Editing a minibinder against phosphoheptose isomerase

The target is phosphoheptose isomerase: MSDPLKRIVVDCDGVIASKQHGGDYSQAPPLEHGIEQVNKLYDMGYEVILYTARYGERKAGNINEMYEAGYCEWVDWLKKHGVKYHHAFMGKIAGVLYIDDKAARVRGDDEVGWGEVWKEVADLKGKDRYGNHYTEEQQNYWDGFVG

The starting binder is: GMSPEQREELNRRIQEALREVRKRMSQLANMPPLKPGEEPSDEEVMLLQRAISSAHKALDEIAEEYGVPEEEVAAAGRAVVRSVLRLFRELRRQ

Structure prediction before any mutation:
């Protein structure tokens, strides 16, 4: 039995899709370098969860209405541009800034703009699928159960 | 267009996928119904989101296997999403 994949949660707009779409998400230009980076993370064996505020945040409308309005349009866009992922989730709360101890900022659709992300990815060694450090007790427990 | 054989098989596989969604979501039937104005918990929303994602990916795999045209895949995808959302509303209602 394989270990669970380490999970990386990835935003859509500003990361893999250009925000310059004129109000029509289906026509958003792809951010090709970002898509390449997300696909590389997928190919490296991470669980990639895409998580978007598109079509309204959860509290602005109920989850059923948001999914009816936009899920299929969004995943059609993802397929059109070759994005690899395990799950695509809606309902991210929109904000002007996300402050989080597990965050990495994308600052442009190029190698330099992704530099912070790759520094954080390098730091994932020795963490579980949620980014928590294994305690010695947890590691010993799992080592004892692995057949 | 889709051939009659492709359409019949696509429909059969869609119903299979929806039966699996019902099995995955069956634990919601054991929870108290939502009161008016109450929103589902984060755990319940996660179950819904995973159900939609899994069903849609299964549809994509089936459509690729049978060479189903993209516009027919998109239409089927919308139907699958609507069906899962309807089931969720039913399971969380009195």
């Amino acid at each position: 039995m394989s270990d669970p994949l380490k999970r990386i949660v990835v935003d859509c707009d500003g990361v893999i899709a250009s925000k310059q779409h004129g109000g029509d998400y289906s026509q958003a230009p792809p951010l090709e370098h970002g898509i390449e980076q997300v696909n590389k993370l997928y190919d490296m064996g991470y669980e990639v969860i895409l998580y978007t505020a598109r079509y309204g945040e959860r509290k602005a409308g109920n989850i059923n209405e948001m999914y009816e309005a936009g899920y299929c349009e969004w995943v059609d866009w993802l397929k059109k541009h070759g994005v690899k992922y395990h799950h695509a989730f809606m309902g991210k709360i929109a904000g002007v800034l996300y402050i989080d101890d597990k965050a990495a900022r994308v600052r442009g659709d190029d190698e330099v703009g992704w530099g912070e992300v790759w520094k954080e990815v390098a730091d994932l060694k020795g963490k579980d699928r949620y980014g928590n450090h294994y305690t010695e007790e947890q590691q010993n427990y799992w080592d004892g159960f692995v057949g | 267009g889709m051939s009659p054989e492709q359409r019949e098989e696509l429909n059969r596989r869609i119903q299979e996928a929806l039966r699996e969604v019902r099995k995955r979501m069956s634990q919601l039937a054991n929870m108290p119904p939502l009161k008016p104005g109450e929103e589902p918990s984060d755990e319940e929303v996660m179950l819904l989101q995973r159900a939609i994602s899994s069903a849609h990916k299964a549809l994509d795999e089936i459509a690729e296997e049978y060479g189903v045209p993209e516009e027919e895949v998109a239409a089927a995808g919308r139907a699958v999403v609507r069906s899962v959302l309807r089931l969720f509303r039913e399971l969380r209602r009195q």

All structures and binding effects here are computed rather than measured, so they may be mistaken.

The starting binder serves as the reference until a design improves on it. The first design makes the edit L48A in helix 2, where Leu48 rests against the target's Ile63. The prediction flags L48A as probably far looser than the reference. No reliable bound structure emerges, which suggests that alanine's lone methyl group is too small to maintain an important hydrophobic contact.

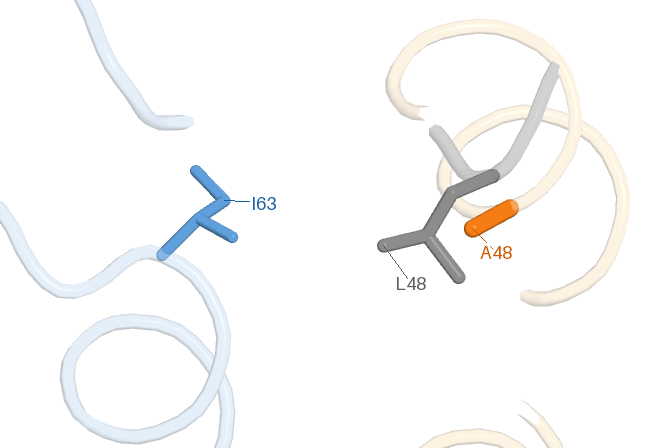
L48A beside target Ile63, with the old side chain in gray, the new one in orange and the target in blue. Dashes in these pictures mark polar contacts in a single prediction; the discussion ignores those that don't recur across predictions.

The second design pairs R50Q with L85Q. Arg50, in helix 2, hydrogen-bonds to target His87, touches Phe89 and lies near the like-charged Arg7. Leu85, in helix 3, nestles against target Asn64, Tyr67 and Glu68, with a backbone hydrogen bond to Asn64. After these edits, the binder is expected to bind much more loosely. Its placement becomes uncertain. Making the well-packed leucine polar is a plausible cause, though the two edits cannot be separated.

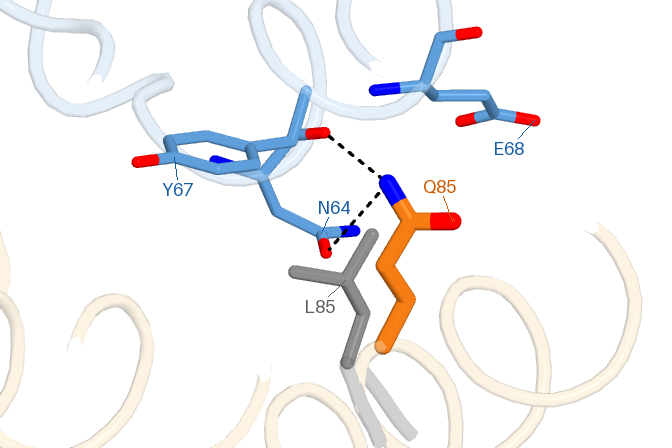
L85Q with target Asn64, Tyr67 and Glu68.

Next, F88Y adds a hydroxyl to a helix 3 ring that only grazes target Asn64. The prediction for F88Y is a possible loss of affinity. Tyr88 sits more fully against Asn64, but the backbone hydrogen bond from binder Pro40 to target Arg58 disappears. A local gain may carry a cost elsewhere.

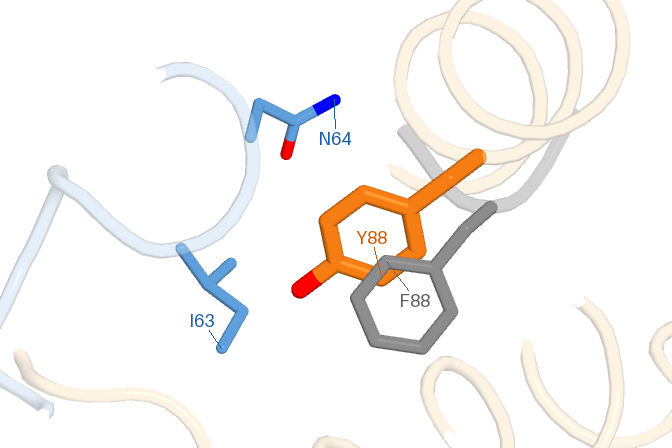
F88Y near target Ile63 and Asn64.

Another design combines K57Q and L85M. Lys57, in helix 2, hydrogen-bonds to the backbone of target Tyr85, while the binder's Leu85 lies against target Asn64, Tyr67 and Glu68. The pair is flagged as probably looser than the reference in the prediction. There is no dependable structure to inspect. Glutamine may not reach as far as lysine, or flexible methionine may fit less snugly than leucine.

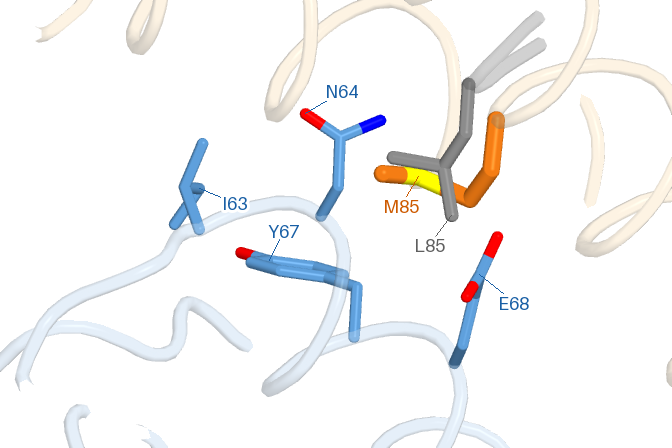
L85M among target Ile63, Asn64, Tyr67 and Glu68.

D42E and I52L both fall in helix 2. Asp42 forms a salt bridge with target Arg58, and Ile52 leans on target Tyr67 and Tyr71. With both in place, the modelled binder likely binds more loosely. Leu52 still meets the tyrosines, but Glu42 finds no stable partner. The binder's Pro40 and Val45 also lose Arg58, and its Arg50 loses the hydrogen bond to target His87. Even edits that preserve charge or hydrophobicity can apparently disturb the fit.

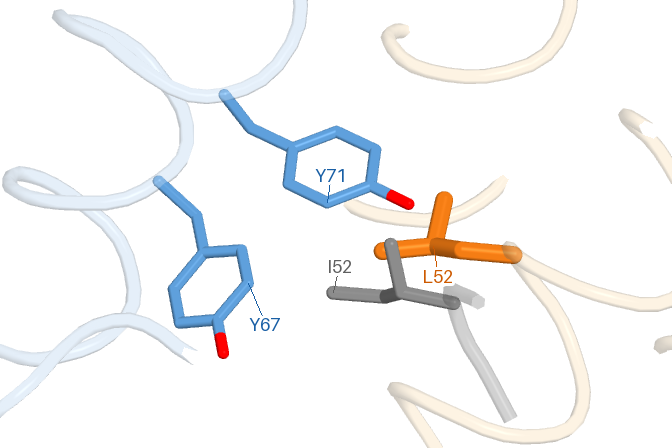
I52L against target Tyr67 and Tyr71.

Also in helix 2, L48F enlarges the leucine on target Ile63, while D60M replaces an aspartate that forms a salt bridge with target Lys79. The computed result is a possible drop in affinity. Phe48 reaches target Tyr67 as well as Ile63, Met60 merely rests on Lys79, and binder Pro40 loses its hydrogen bond to target Arg58. The extra packing may not repay the lost polar interactions.

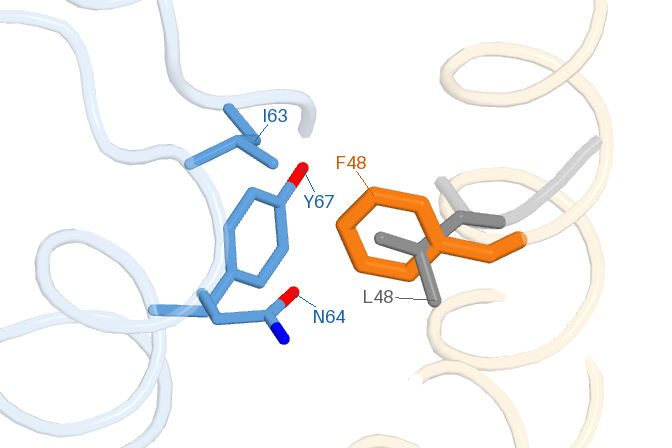
L48F with target Ile63, Asn64 and Tyr67.

The next design joins L48R to R89N. Leu48 covers target Ile63, and Arg89, in helix 3, touches target Asn64 and pairs with the charge of Glu68. These edits are predicted to leave the binder much looser than the reference. The complex cannot be modelled with confidence. A charge on a hydrophobic patch and the removal of a salt bridge could each contribute.

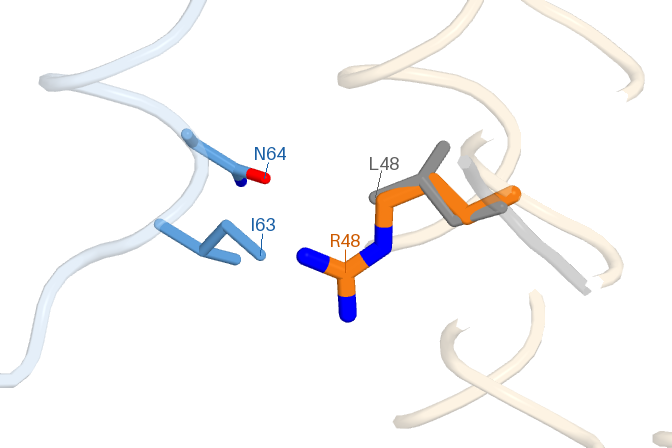
L48R next to target Ile63 and Asn64.

I52Y, made alone, puts an aromatic ring where Ile52 contacts target Tyr67 and Tyr71. After I52Y, binding is expected to be far weaker. The binder finds no convincing position, perhaps because the space beside the two tyrosines cannot hold a third.

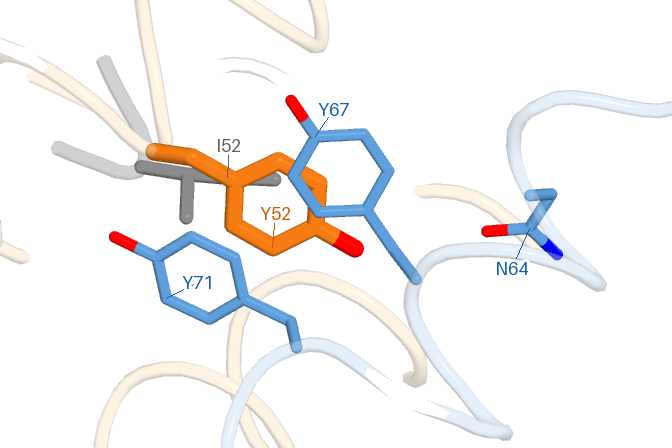
I52Y with target Asn64, Tyr67 and Tyr71.

P40L and I52Q change the loop proline whose backbone bonds to target Arg58 and, again, the isoleucine on the tyrosine pair. The prediction is that affinity may be unchanged, so the reference stays. Leu40 only brushes target Ile63, while Gln52 keeps both tyrosine contacts. Target Tyr67 gains binder Val81 but loses Gln49, and binder Arg50 loses its hydrogen bond to target His87. Size may matter more than polarity at position 52, although one edit could be offsetting the other.

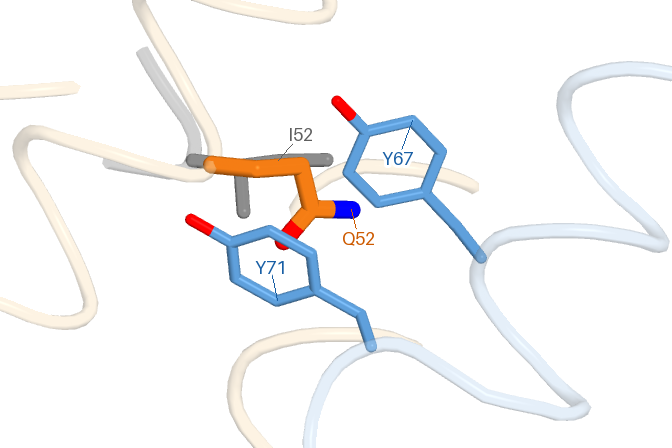
I52Q beside target Tyr67 and Tyr71.

V45F and S53L enlarge two helix 2 residues. Val45 touches target Arg58 and Ile63, and Ser53 lies against target His87 and hydrogen-bonds to it. The modelling flags this pair as probably far looser than the reference. No trustworthy binding arrangement appears. Leucine cannot make serine's side-chain hydrogen bond, and either larger residue might crowd the interface.

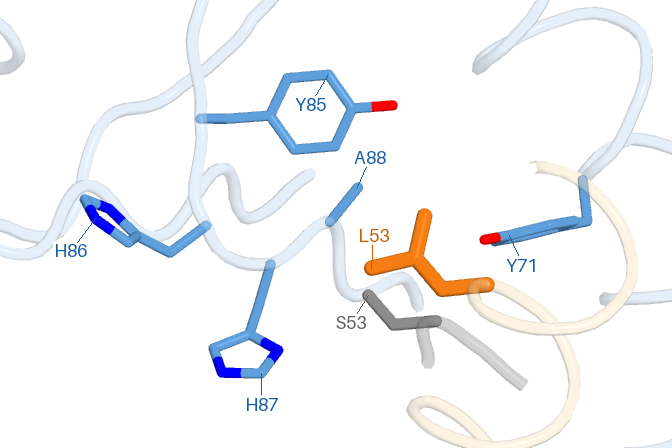
S53L with target Tyr71, Tyr85, His86, His87 and Ala88.

E39R reverses the charge of a loop residue that scarcely meets target Arg58. It comes with Q49H in helix 2, where Gln49 hydrogen-bonds to target Tyr67 and contacts both Tyr67 and Phe89. After these edits, the binder is predicted to bind much more tightly, and this design becomes the reference. Arg39 hydrogen-bonds to the backbone of target Ala60 and lies against Gly61, while His49 keeps the glutamine's interactions. Binder Leu48 gains target Tyr67, binder Phe88 settles on target Asn64, and binder Lys57 bonds to the backbone of target His86. Meanwhile, the binder's Pro40, Asp42 and Val45 all let go of target Arg58. The long arginine may provide a new anchor, and the histidine ring may suit its aromatic neighbours, but neither can be credited alone.

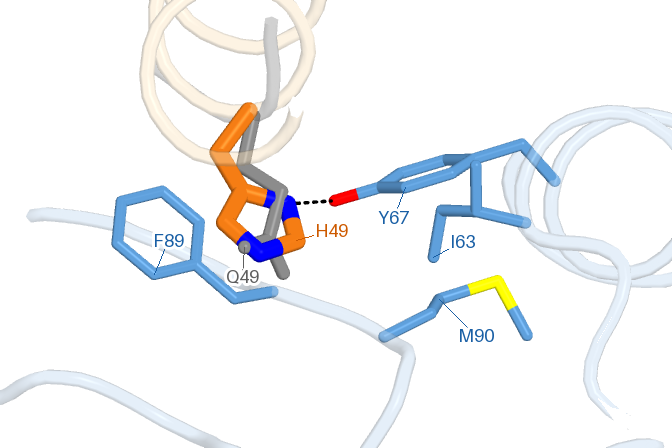
Q49H among target Ile63, Tyr67, Phe89 and Met90.

With E39R and Q49H carried forward, the next design adds P40Y and V73P. Pro40 now just skims target Ile63, and Val73, in helix 3, hardly reaches target Lys79. The prediction points to a possible large loss of affinity. The bound structure is left uncertain. Proline lacks the backbone hydrogen that a helix uses, so it may distort helix 3, while tyrosine may reshape the loop.

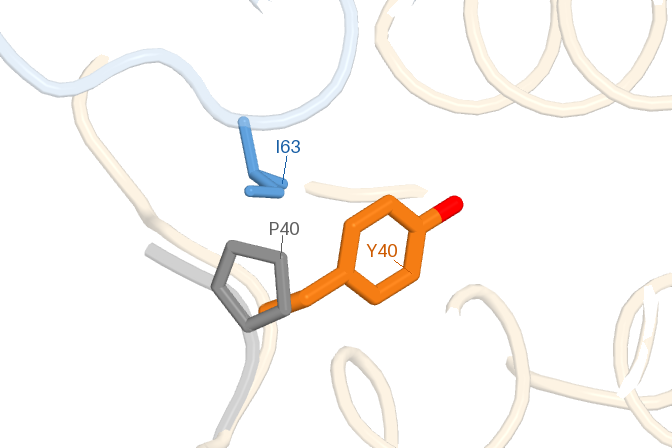
P40Y near target Ile63.

R50L removes a positive charge from helix 2 that sits close to the target's positive Arg7. The prediction marks R50L as probably tighter than the reference, and this design takes over that role. Leu50 rests against target Met1. The likely benefit is that a repulsion gives way to a hydrophobic contact.

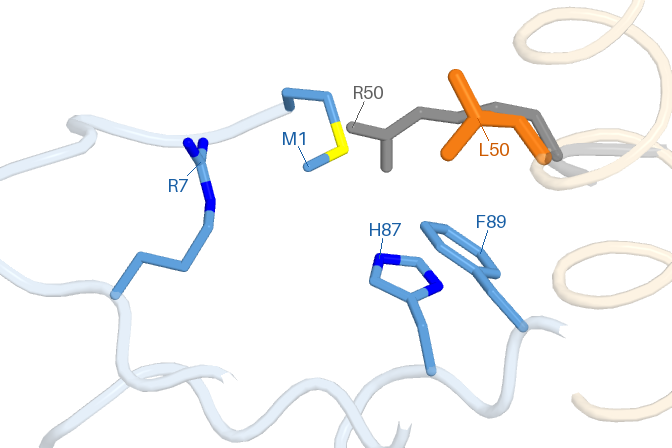
R50L with target Met1, Arg7, His87 and Phe89.

On that reference, H49W and H56W put two tryptophans into helix 2. His49 hydrogen-bonds to target Tyr67 and packs with it and Phe89, while His56 lies on target Tyr71 and Val75. After the two edits, the modelled binder likely binds far more loosely. It has no well-defined position on the target, suggesting that at least one site cannot accommodate so large a ring.

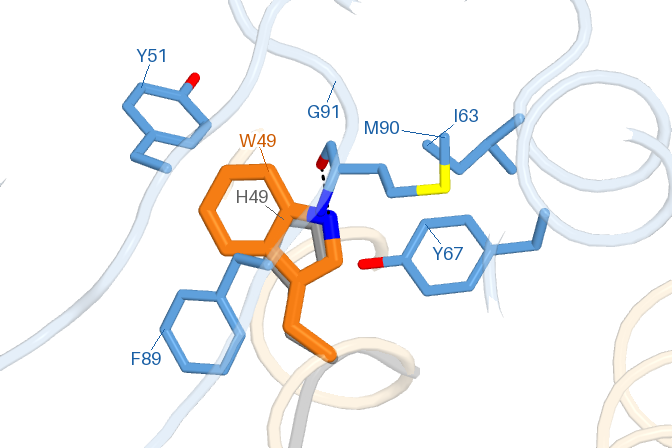
H49W among target residues including Ile63, Tyr67, Phe89 and Met90.

R78K and F88Y both alter helix 3, where Arg78 contacts target Cys72 and Phe88 makes only glancing contact with target Asn64. The computed outcome is a possible affinity loss, so neither is kept. Lys78 still meets Cys72, Tyr88 presses on Asn64, and binder Met46 gains target Phe89. However, binder Arg39 loses target Ala60 and Gly61, and binder Val45 loses target Ile63. As with F88Y alone, closer contact at Asn64 accompanies a lost loop anchor, perhaps because the binder shifts.

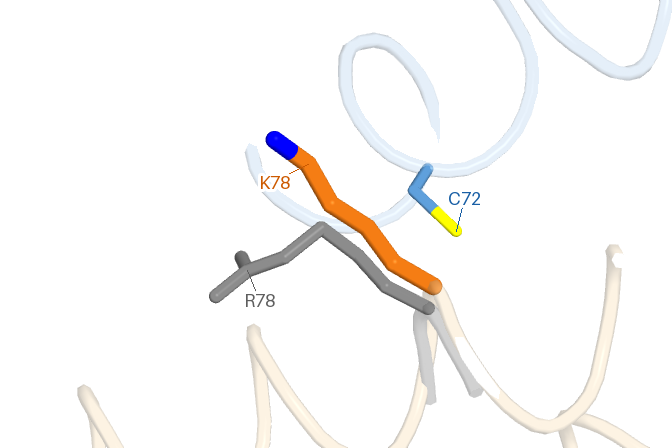
R78K beside target Cys72.

The best design overall carries E39R, Q49H and R50L, and is predicted to bind far more tightly than the start, with a confidently modelled interface: GMSPEQREELNRRIQEALREVRKRMSQLANMPPLKPGERPSDEEVMLLHLAISSAHKALDEIAEEYGVPEEEVAAAGRAVVRSVLRLFRELRRQ

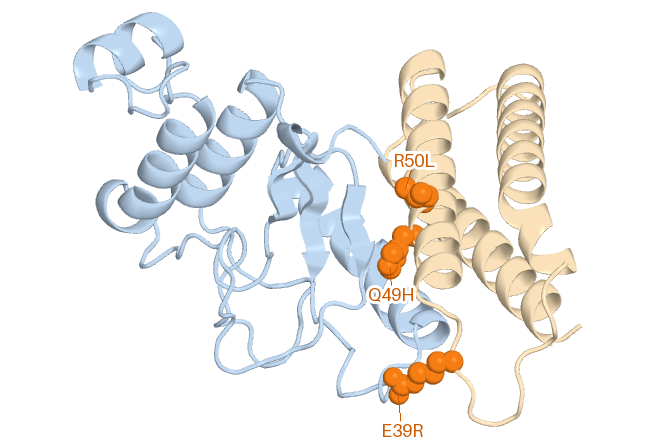
The final complex, with the target in pale blue, the binder in pale orange and the side chains that differ from the start as orange spheres.

The predictions favor a binder that covers the target's Ile63, Tyr67 and Tyr71 with moderately sized side chains: Val45, Leu48, Ile52 and His56 from helix 2, and Val81 and Leu85 from helix 3. Position 48 appears to need hydrophobic bulk, while position 52 seems limited in room and may tolerate glutamine.

Around this core, they favor Arg39 reaching the target backbone at Ala60, together with His49 against target Tyr67 and Phe89, and an uncharged, hydrophobic Leu50 near target Met1 and Arg7. The best design also keeps the small Ser53 bonded to target His87, Arg78 on target Cys72 and Arg89 paired with target Glu68, though none of these is tested alone.

They disfavor alanine at binder position 48 and tyrosine at 52 or 88. With less certainty, because the edits come in pairs, they also argue against a charge at 48, replacing Leu85, bulky residues at 45, 49, 53 or 56, and proline within helix 3.